The starting design is a 90-residue minibinder that sits against a DUF721 domain-containing protein from Myxococcus, pairing its third strand with a target strand and laying its second helix over the neighbouring hydrophobic surface.

Target sequence: MWASVVGAHIARHATPRALEGGTLLVSVTSPEWARTLEPEAASLCVRLNERLGADTVKALAFRWEGR

Starting design: GSYKYKKGYFYYVIVLAPKDGKAYLYPAKSKEEFERKKEEAKKEFKEKGIEFEIINVKDDNGEYTDEEMERAFNFFVKMLEEEGYEIIEV

Predicted complex (target, then binder):
């Protein structure tokens, strides 16, 4: 499901780790991935909701826990 | 069906134990129960020396219907099953 929305390449570097108040928190493997994916957050929400139904995911936030 | 989603439960702590290949579900009906269950689970896994991660699936603000909460819950359960995890309801 997640990989089918973002693609296998992205799925290796970005993994959902929480859903809180409609915000999907996605952990990434590097700060560069956070910067790359943040502009795509709105379109990813739309694509996720097409699969999940309704407006289940209201926002994506990307989190890198390195350093 | 029997998706392990519990109607009226808007808080889930999922304790992910990757070395064991298991994901443990802790449903809660209130924020207080959720926080208590989360801390108890963390203590238990830490005392047993089991590596774990915490995944929160919750709606603090009452933004979700039961249907929306079920969809959010099922998204995480299905994703974890596709990753090879055994889902265990606690």
């Amino acid at each position: 499901m997640w990989a089918s929305v973002v693609g296998a390449h992205i799925a290796r570097h970005a993994t959902p780790r929480a859903l809180e108040g409609g915000t999907l928190l996605v952990s990434v493997t590097s700060p560069e991935w956070a910067r790359t994916l943040e502009p795509e957050a709105a379109s990813l929400c739309v694509r996720l909701n097409e699969r999940l139904g309704a407006d289940t995911v209201k926002a994506l936030a990307f989190r890198w826990e390195g350093r | 069906g029997s998706y392990k989603y519990k109607k009226g439960y808007f808080y889930y702590v999922i304790v992910l134990a990757p070395k064991d290949g298991k994901a443990y579900l802790y449903p809660a009906k209130s924020k207080e129960e959720f926080e208590r269950k989360k801390e108890e689970a963390k203590k238990e896994f830490k005392e047993k020396g089991i590596e774990f991660e915490i995944i929160n699936v919750k709606d603090d603000n009452g933004e979700y219907t039961d249907e929306e909460m079920e969809r959010a819950f099922n998204f995480f359960v299905k994703m974890l099953e596709e990753e090879g995890y055994e889902i265990i309801e606690v």

Along the strand, binder Asn56 and Lys58 make backbone hydrogen bonds to target Leu19, and binder Glu53 and Ile55 meet target Arg17. From the helix, binder Phe75 and Phe76 cover a patch around target Pro16 and Leu24, while binder Tyr64, in the connecting loop, rests on target Gly22 and Thr56. All structures here are computed, and every effect on binding reflects how a structure prediction model judges the interface, with nothing measured.

## Round 1: Asn56 and Ala72

Mutating binder Asn56 to Asp and Ala72 to Gln is predicted to diminish binding sharply. In the starting design, Asn56 hydrogen bonds to target Glu20 and Ala72 lies against target Leu19. The variant cannot be placed reliably, so its contacts are unknown. Aspartate would bring a negative charge up to the glutamate, and glutamine might crowd the leucine, but either could be responsible.

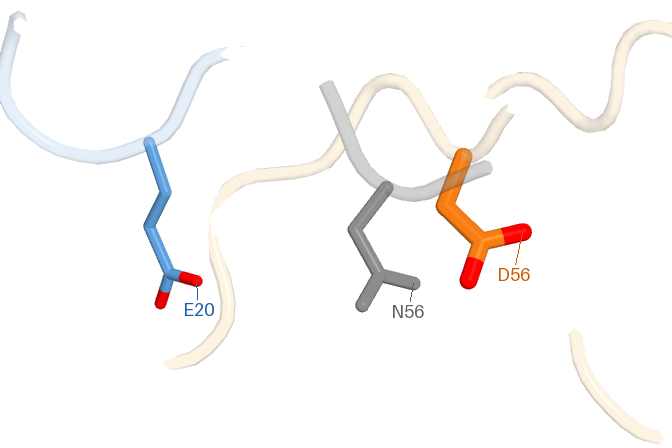
Binder Asn56 to Asp beside target Glu20, with the old side chain in gray, the new one in orange and the target in blue. These views use one predicted model apiece and draw its polar contacts as dashes; the text goes by what most predictions agree on, which may be fewer bonds.

## Round 2: Glu53 and Glu68

With binder Glu53 to Ser and Glu68 to Gly, the design comes out behind in the prediction. Serine gives up the salt bridge from Glu53 to target Arg17, and glycine loses a glancing contact with target Thr56. The missing charge pair is a plausible cause, although glycine may also loosen the second helix.

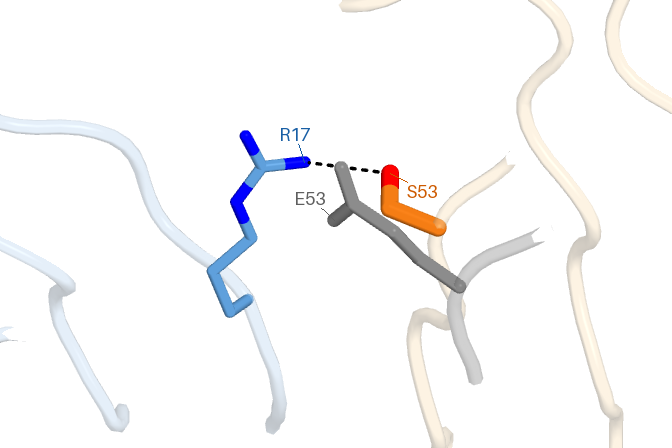
Binder Glu53 to Ser, shown with target Arg17.

## Round 3: Phe76

Binder Phe76 to Gly is predicted to destabilize the complex severely. The ring reaches from the helix to target Pro16, Ala18, Leu19 and Leu24, and without it the model finds no convincing arrangement of the two chains. This single mutation suggests that Phe76 is a hydrophobic anchor, though glycine's poor helix propensity may add to the cost.

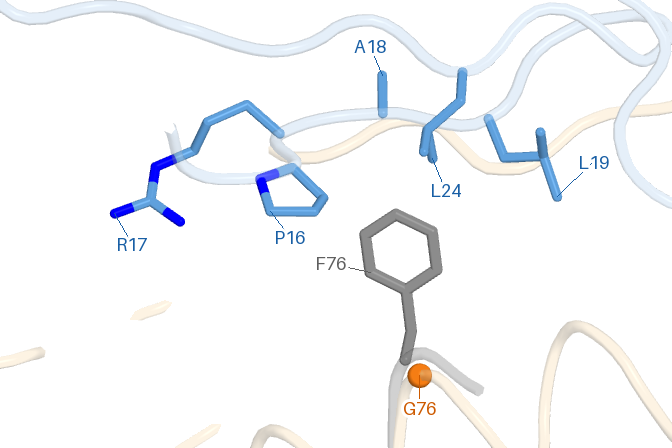
Binder Phe76 to Gly, laid onto the earlier design's pose, with target Pro16, Arg17, Ala18, Leu19 and Leu24.

## Round 4: Glu82

Changing binder Glu82 to Arg makes the design less likely to bind, by the model. The glutamate, late in the second helix, hydrogen bonds to the backbone of target Met1, whereas arginine only grazes that residue. A carboxylate can accept a hydrogen bond from a backbone nitrogen and arginine's side chain cannot, which may explain the difference.

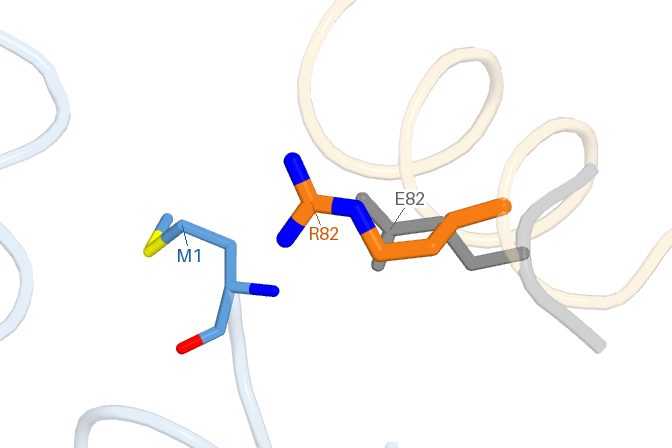
Binder Glu82 to Arg next to target Met1.

## Round 5: Lys7 and Lys78

Binder Lys7 to Pro together with Lys78 to Gln is predicted to boost binding, and this variant replaces the starting design as the incumbent. Position 7 lies in a loop and has no lasting target contact with either residue. On the helix, Gln78 just reaches target Met1, where the lysine had no consistent partner.

Packing also shifts around target Leu19, which gains binder Val57 and Tyr64 and loses Ala72. Proline may stiffen its loop, or the pair may subtly reseat the binder, but the direct contacts explain little and neither mutation can be credited alone.

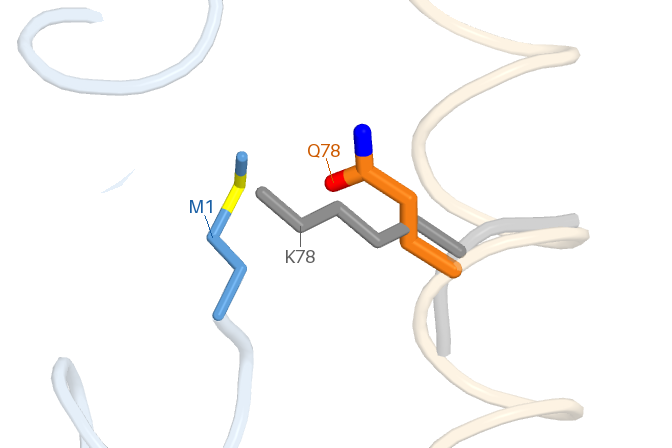
Binder Lys78 to Gln, shown with target Met1.

## Round 6: Asn56

Binder Asn56 to Phe comes out behind the new incumbent in the prediction. The backbone bond to target Leu19 survives, but the ring lies against target Ala18, giving up asparagine's hydrogen bond and packing with target Glu20. Binder Val57 also slips off target Leu19. The added hydrophobic contact apparently does not repay these losses.

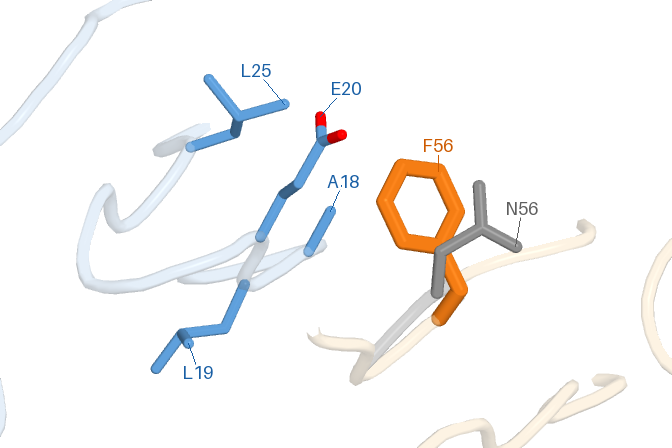
Binder Asn56 to Phe among target Ala18, Leu19, Glu20 and Leu25.

## Round 7: Tyr64 and Phe76

The pairing of binder Tyr64 to Arg with Phe76 to Trp is far less likely to bind, by the model, and yields no trustworthy pose. In the incumbent, Tyr64 lies across target Leu19, Gly22 and Thr56 and hydrogen bonds to the threonine's backbone, while Phe76 fits against target Pro16 through Leu19 and Leu24. Tryptophan may be too large for that site, and arginine may be a poor substitute for the loop's aromatic ring. The two effects cannot be separated.

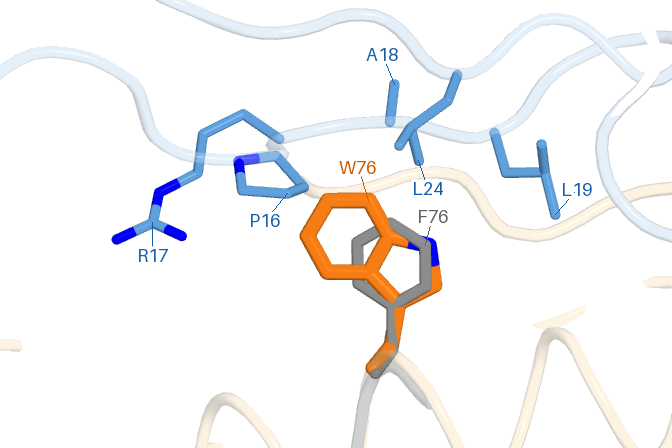
Binder Phe76 to Trp, superimposed on the earlier design's pose, with target Pro16 through Leu19 and Leu24.

## Round 8: Glu82

Binder Glu82 to Arg, now in the design carrying Pro7 and Gln78, is again predicted to diminish binding. The hydrogen bond to the backbone of target Met1 disappears, and arginine finds no stable partner. Other contacts rearrange, with binder Phe75 leaving target Leu48, for example. The same result in two backgrounds supports a preference for an acceptor at position 82.

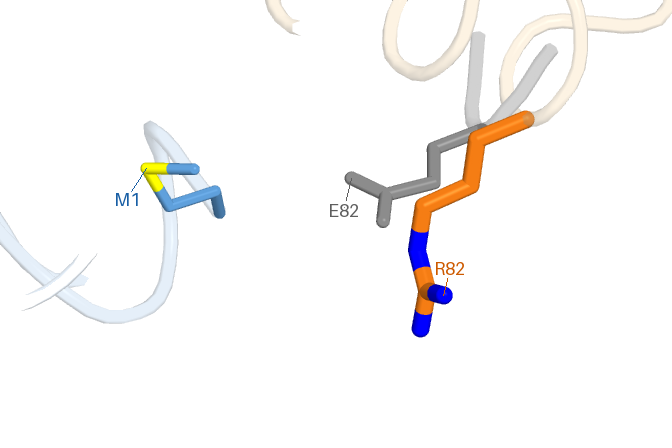
Binder Glu82 to Arg, drawn with target Met1.

## Round 9: Asn56 and Phe75

Combining binder Asn56 to Val with Phe75 to Ile is predicted to destabilize the complex greatly. Valine keeps the strand pairing and still touches target Glu20, but its side chain cannot hydrogen bond. On the helix, Phe75 spans target Met1, Trp2, Pro16, Leu24, Leu48 and Leu52, whereas isoleucine reaches only Leu52. Uncovering so much hydrophobic surface probably matters, though the valine may share the blame.

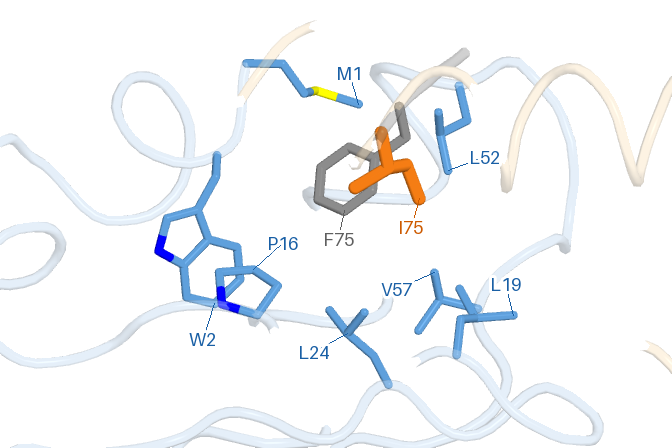
Binder Phe75 to Ile amid target residues including Met1, Trp2, Pro16, Leu24 and Leu52.

## Round 10: Asp60 and Arg71

A variant with binder Asp60 to His and Arg71 to Met falls far behind in the prediction. Asp60, in the loop, only skims target Gly21. Arg71, on the helix, hydrogen bonds to the backbone of target Leu52 and rests on Gly53, where a target helix ends. Methionine cannot donate that bond, which offers one explanation, but with two mutations and no dependable pose the cause remains open.

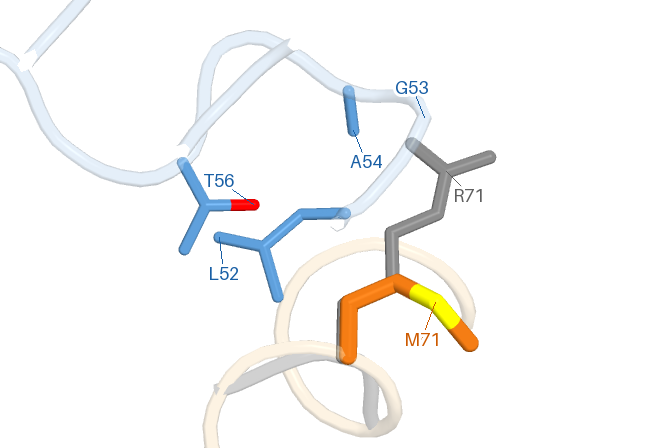
Binder Arg71 to Met near target Leu52, Gly53, Ala54 and Thr56.

## Round 11: Ile54 and Ile55

Binder Ile54 to Leu and Ile55 to Val are together predicted to diminish binding. Both strand positions keep their contacts with target Arg17, marginal at 54 and closer at 55. Farther along, however, binder Val57 and Tyr64 lose their packing against target Leu19. Even conservative changes in shape may alter how this strand sits.

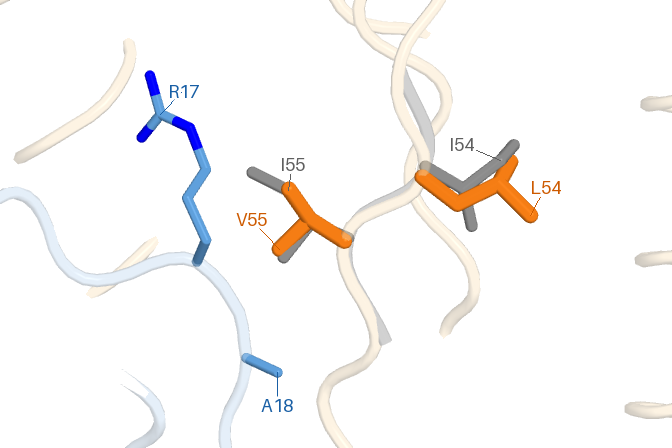
Binder Ile55 to Val and Ile54 to Leu beside target Arg17 and Ala18.

## Round 12: Asn56 and Glu82

Introducing binder Asn56 to Trp and Glu82 to Trp leaves the design much less likely to bind, by the model. Trp56 keeps the hydrogen bonds to target Leu19 and Glu20 and adds packing against Ala18, while Trp82 loses the bond to target Met1. Binder Arg71 also lets go of target Leu52 and Gly53, and binder Phe75 of target Trp2. The bulky pair may displace the helix, and keeping a bond to Glu20 is evidently not enough to compensate.

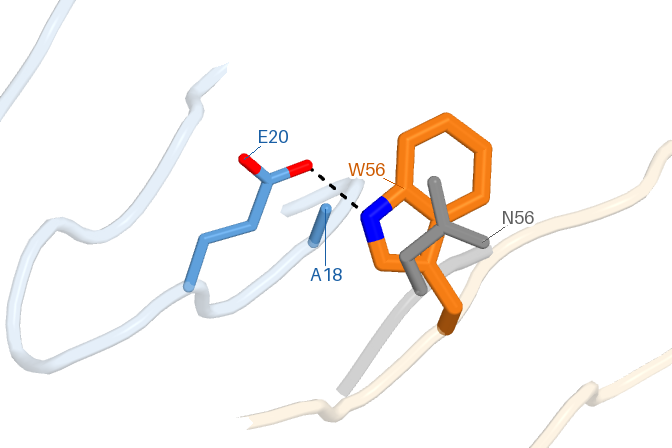
Binder Asn56 to Trp with target Ala18 and Glu20.

## Round 13: Glu68

Shortening binder Glu68 to Asp is predicted to stabilize the complex, and it joins Pro7 and Gln78 in the incumbent. Either acid makes only light contact with target Thr56. The visible change is one helical turn away, where binder Arg71 trades its backbone bond to target Leu52 and its contact with Gly53 for packing against Ala54. The shorter acid may let the arginine settle differently, but the contacts do not clearly account for the gain.

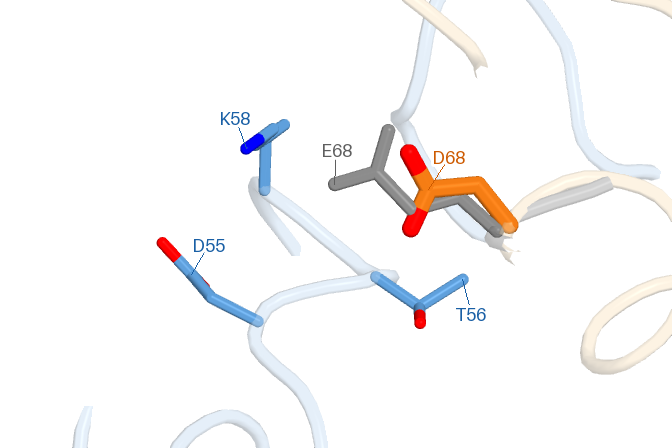
Binder Glu68 to Asp near target Asp55, Thr56 and Lys58.

## Round 14: Asn56

In the Asp68 background, binder Asn56 to Phe is predicted to diminish binding steeply. As before, the ring lies on target Ala18 and the backbone bond to Leu19 holds, but the contacts from this position to target Glu20 vanish. Binder Asn61 also loses a hydrogen bond to the backbone of target Gly21, so a disturbance spreading into the loop may explain the larger penalty.

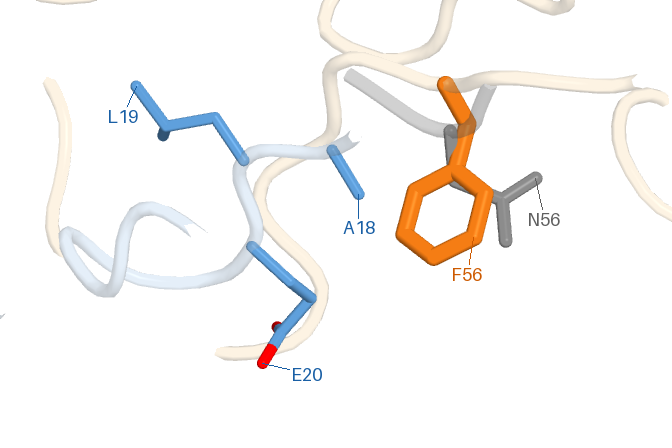
Binder Asn56 to Phe alongside target Ala18, Leu19 and Glu20.

## Round 15: Met79

Trimming binder Met79 to Ala puts the design behind in the prediction. Methionine extends from the helix to cover target Pro16, while alanine only brushes Pro16 and Trp2. New hydrogen bonds form from binder Arg71 and Glu82 to the target backbone, but they seem not to make up for thinner hydrophobic packing, which includes binder Tyr64 leaving target Leu19.

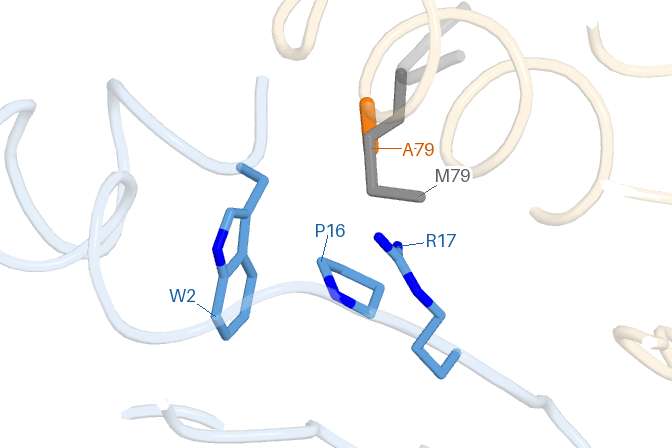
Binder Met79 to Ala with target Trp2, Pro16 and Arg17.

## Round 16: Asn56 and Glu63

Binder Asn56 to Phe with Glu63 to Lys is predicted to destabilize the complex strongly. Phenylalanine again exchanges target Glu20 for Ala18, and Lys63 just reaches target Gly21 from a loop position that had no regular contact. Binder Asn61 loses its bond to target Gly21, and binder Glu83 its salt bridge to target Arg17. Since Phe56 alone carries a large penalty in this background, it is the likely cause.

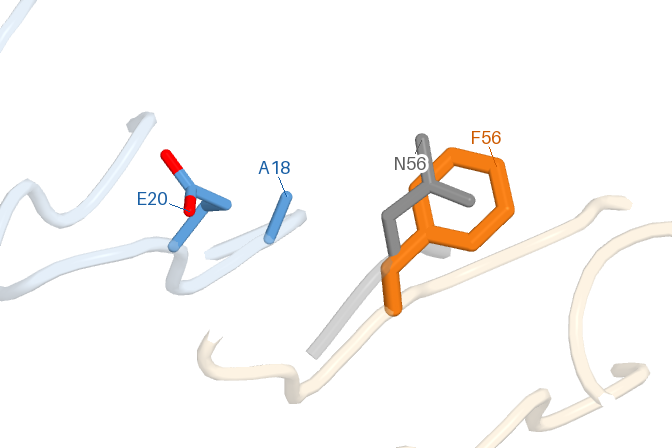
Binder Asn56 to Phe, shown with target Ala18 and Glu20.

## Round 17: Val57

Binder Val57 to Leu leaves predicted binding essentially unchanged, and the incumbent keeps its valine. Both side chains reach from the strand to target Leu19, suggesting that this hydrophobic contact has room for an extra carbon but gains nothing from it.

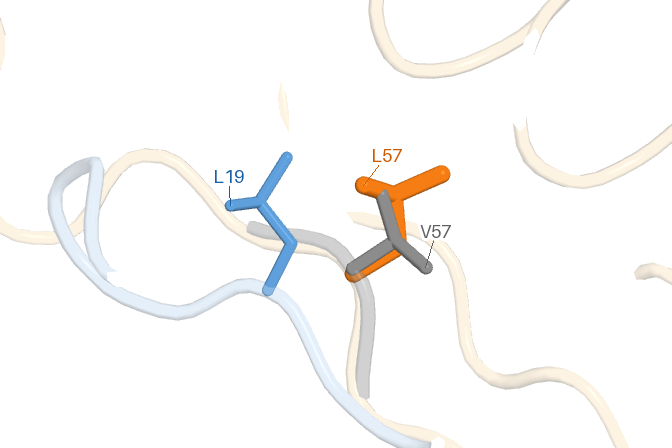
Binder Val57 to Leu beside target Leu19.

## Round 18: Glu63

On its own, binder Glu63 to Lys comes out about level in the prediction and is not carried forward. Neither residue holds a contact with the target, which probably explains why the loop tolerates the charge reversal. This strengthens the case against Phe56 in round 16.

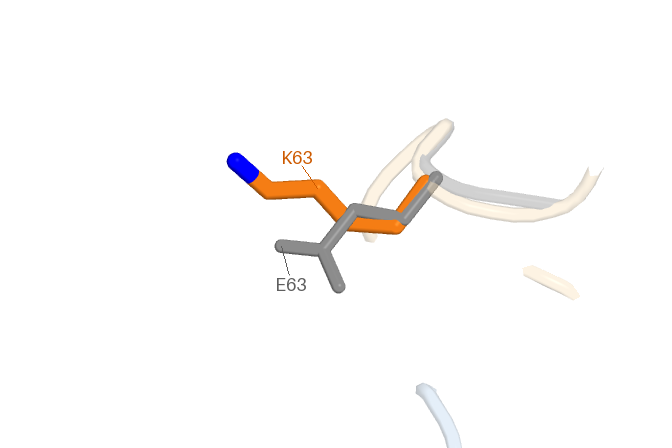
Binder Glu63 to Lys, with no target residue close enough to draw.

## Round 19: Ile55

With binder Ile55 to Glu, the design is far less likely to bind, by the model. Isoleucine lies against target Arg17, and although a glutamate might seem a natural partner for arginine, the variant has no reliable docking position. The site may need a nonpolar surface against the arginine's long side chain, or a beta-branched residue to support the strand.

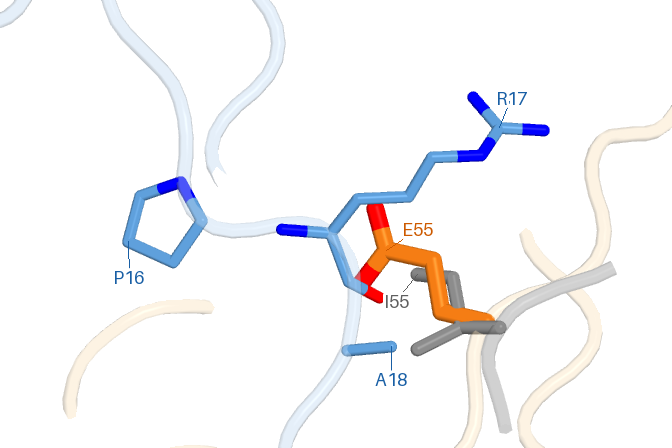
Binder Ile55 to Glu near target Pro16, Arg17 and Ala18.

## The design and its target

The best design is the incumbent from round 13, carrying Lys7 to Pro, Glu68 to Asp and Lys78 to Gln. It comes out far ahead of the start in the prediction, with a confidently modelled interface.

Final design: GSYKYKPGYFYYVIVLAPKDGKAYLYPAKSKEEFERKKEEAKKEFKEKGIEFEIINVKDDNGEYTDEDMERAFNFFVQMLEEEGYEIIEV

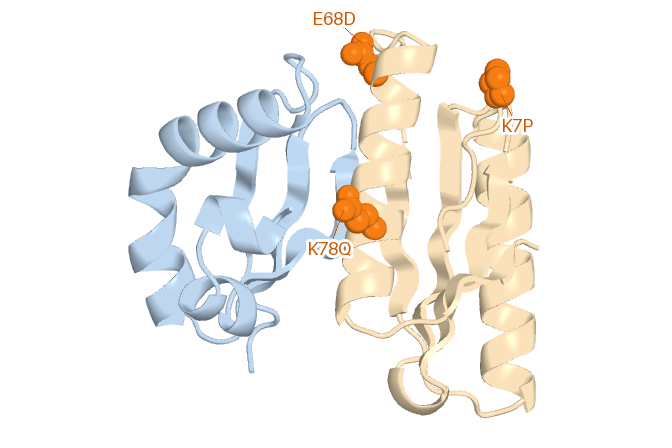
The final complex, with the target in pale blue, the binder in pale orange and the side chains that differ from the start as orange spheres.

The predictions favor a binder strand whose backbone, at positions 56 and 58, pairs with target Leu19 and Gly21. Small, neutral, polar Asn56 is the best partner tried for target Glu20, although only phenylalanine is tested there alone. Target Arg17 is best met by nonpolar Ile55 with the acids Glu53 and Glu83 nearby, and target Leu19 accepts valine or leucine at binder position 57.

Over the hydrophobic patch, the predictions favor binder Phe75, Phe76 and Met79, with aromatic Tyr64 in the loop. Polar residues hold the edges: binder Glu82 bonds to the backbone of target Met1, and binder Arg71, in the final model, to target Thr56. The evidence for Glu53, Tyr64, Arg71 and Phe75 comes from paired mutations and is less certain, and Glu83 is untested.

The model disfavors shrinking the helix's hydrophobic side chains, or placing an acid at binder position 55, a bulky ring at 56 or arginine at 82. Its gains come from modest changes at or beyond the rim of the interface that leave these central residues in place.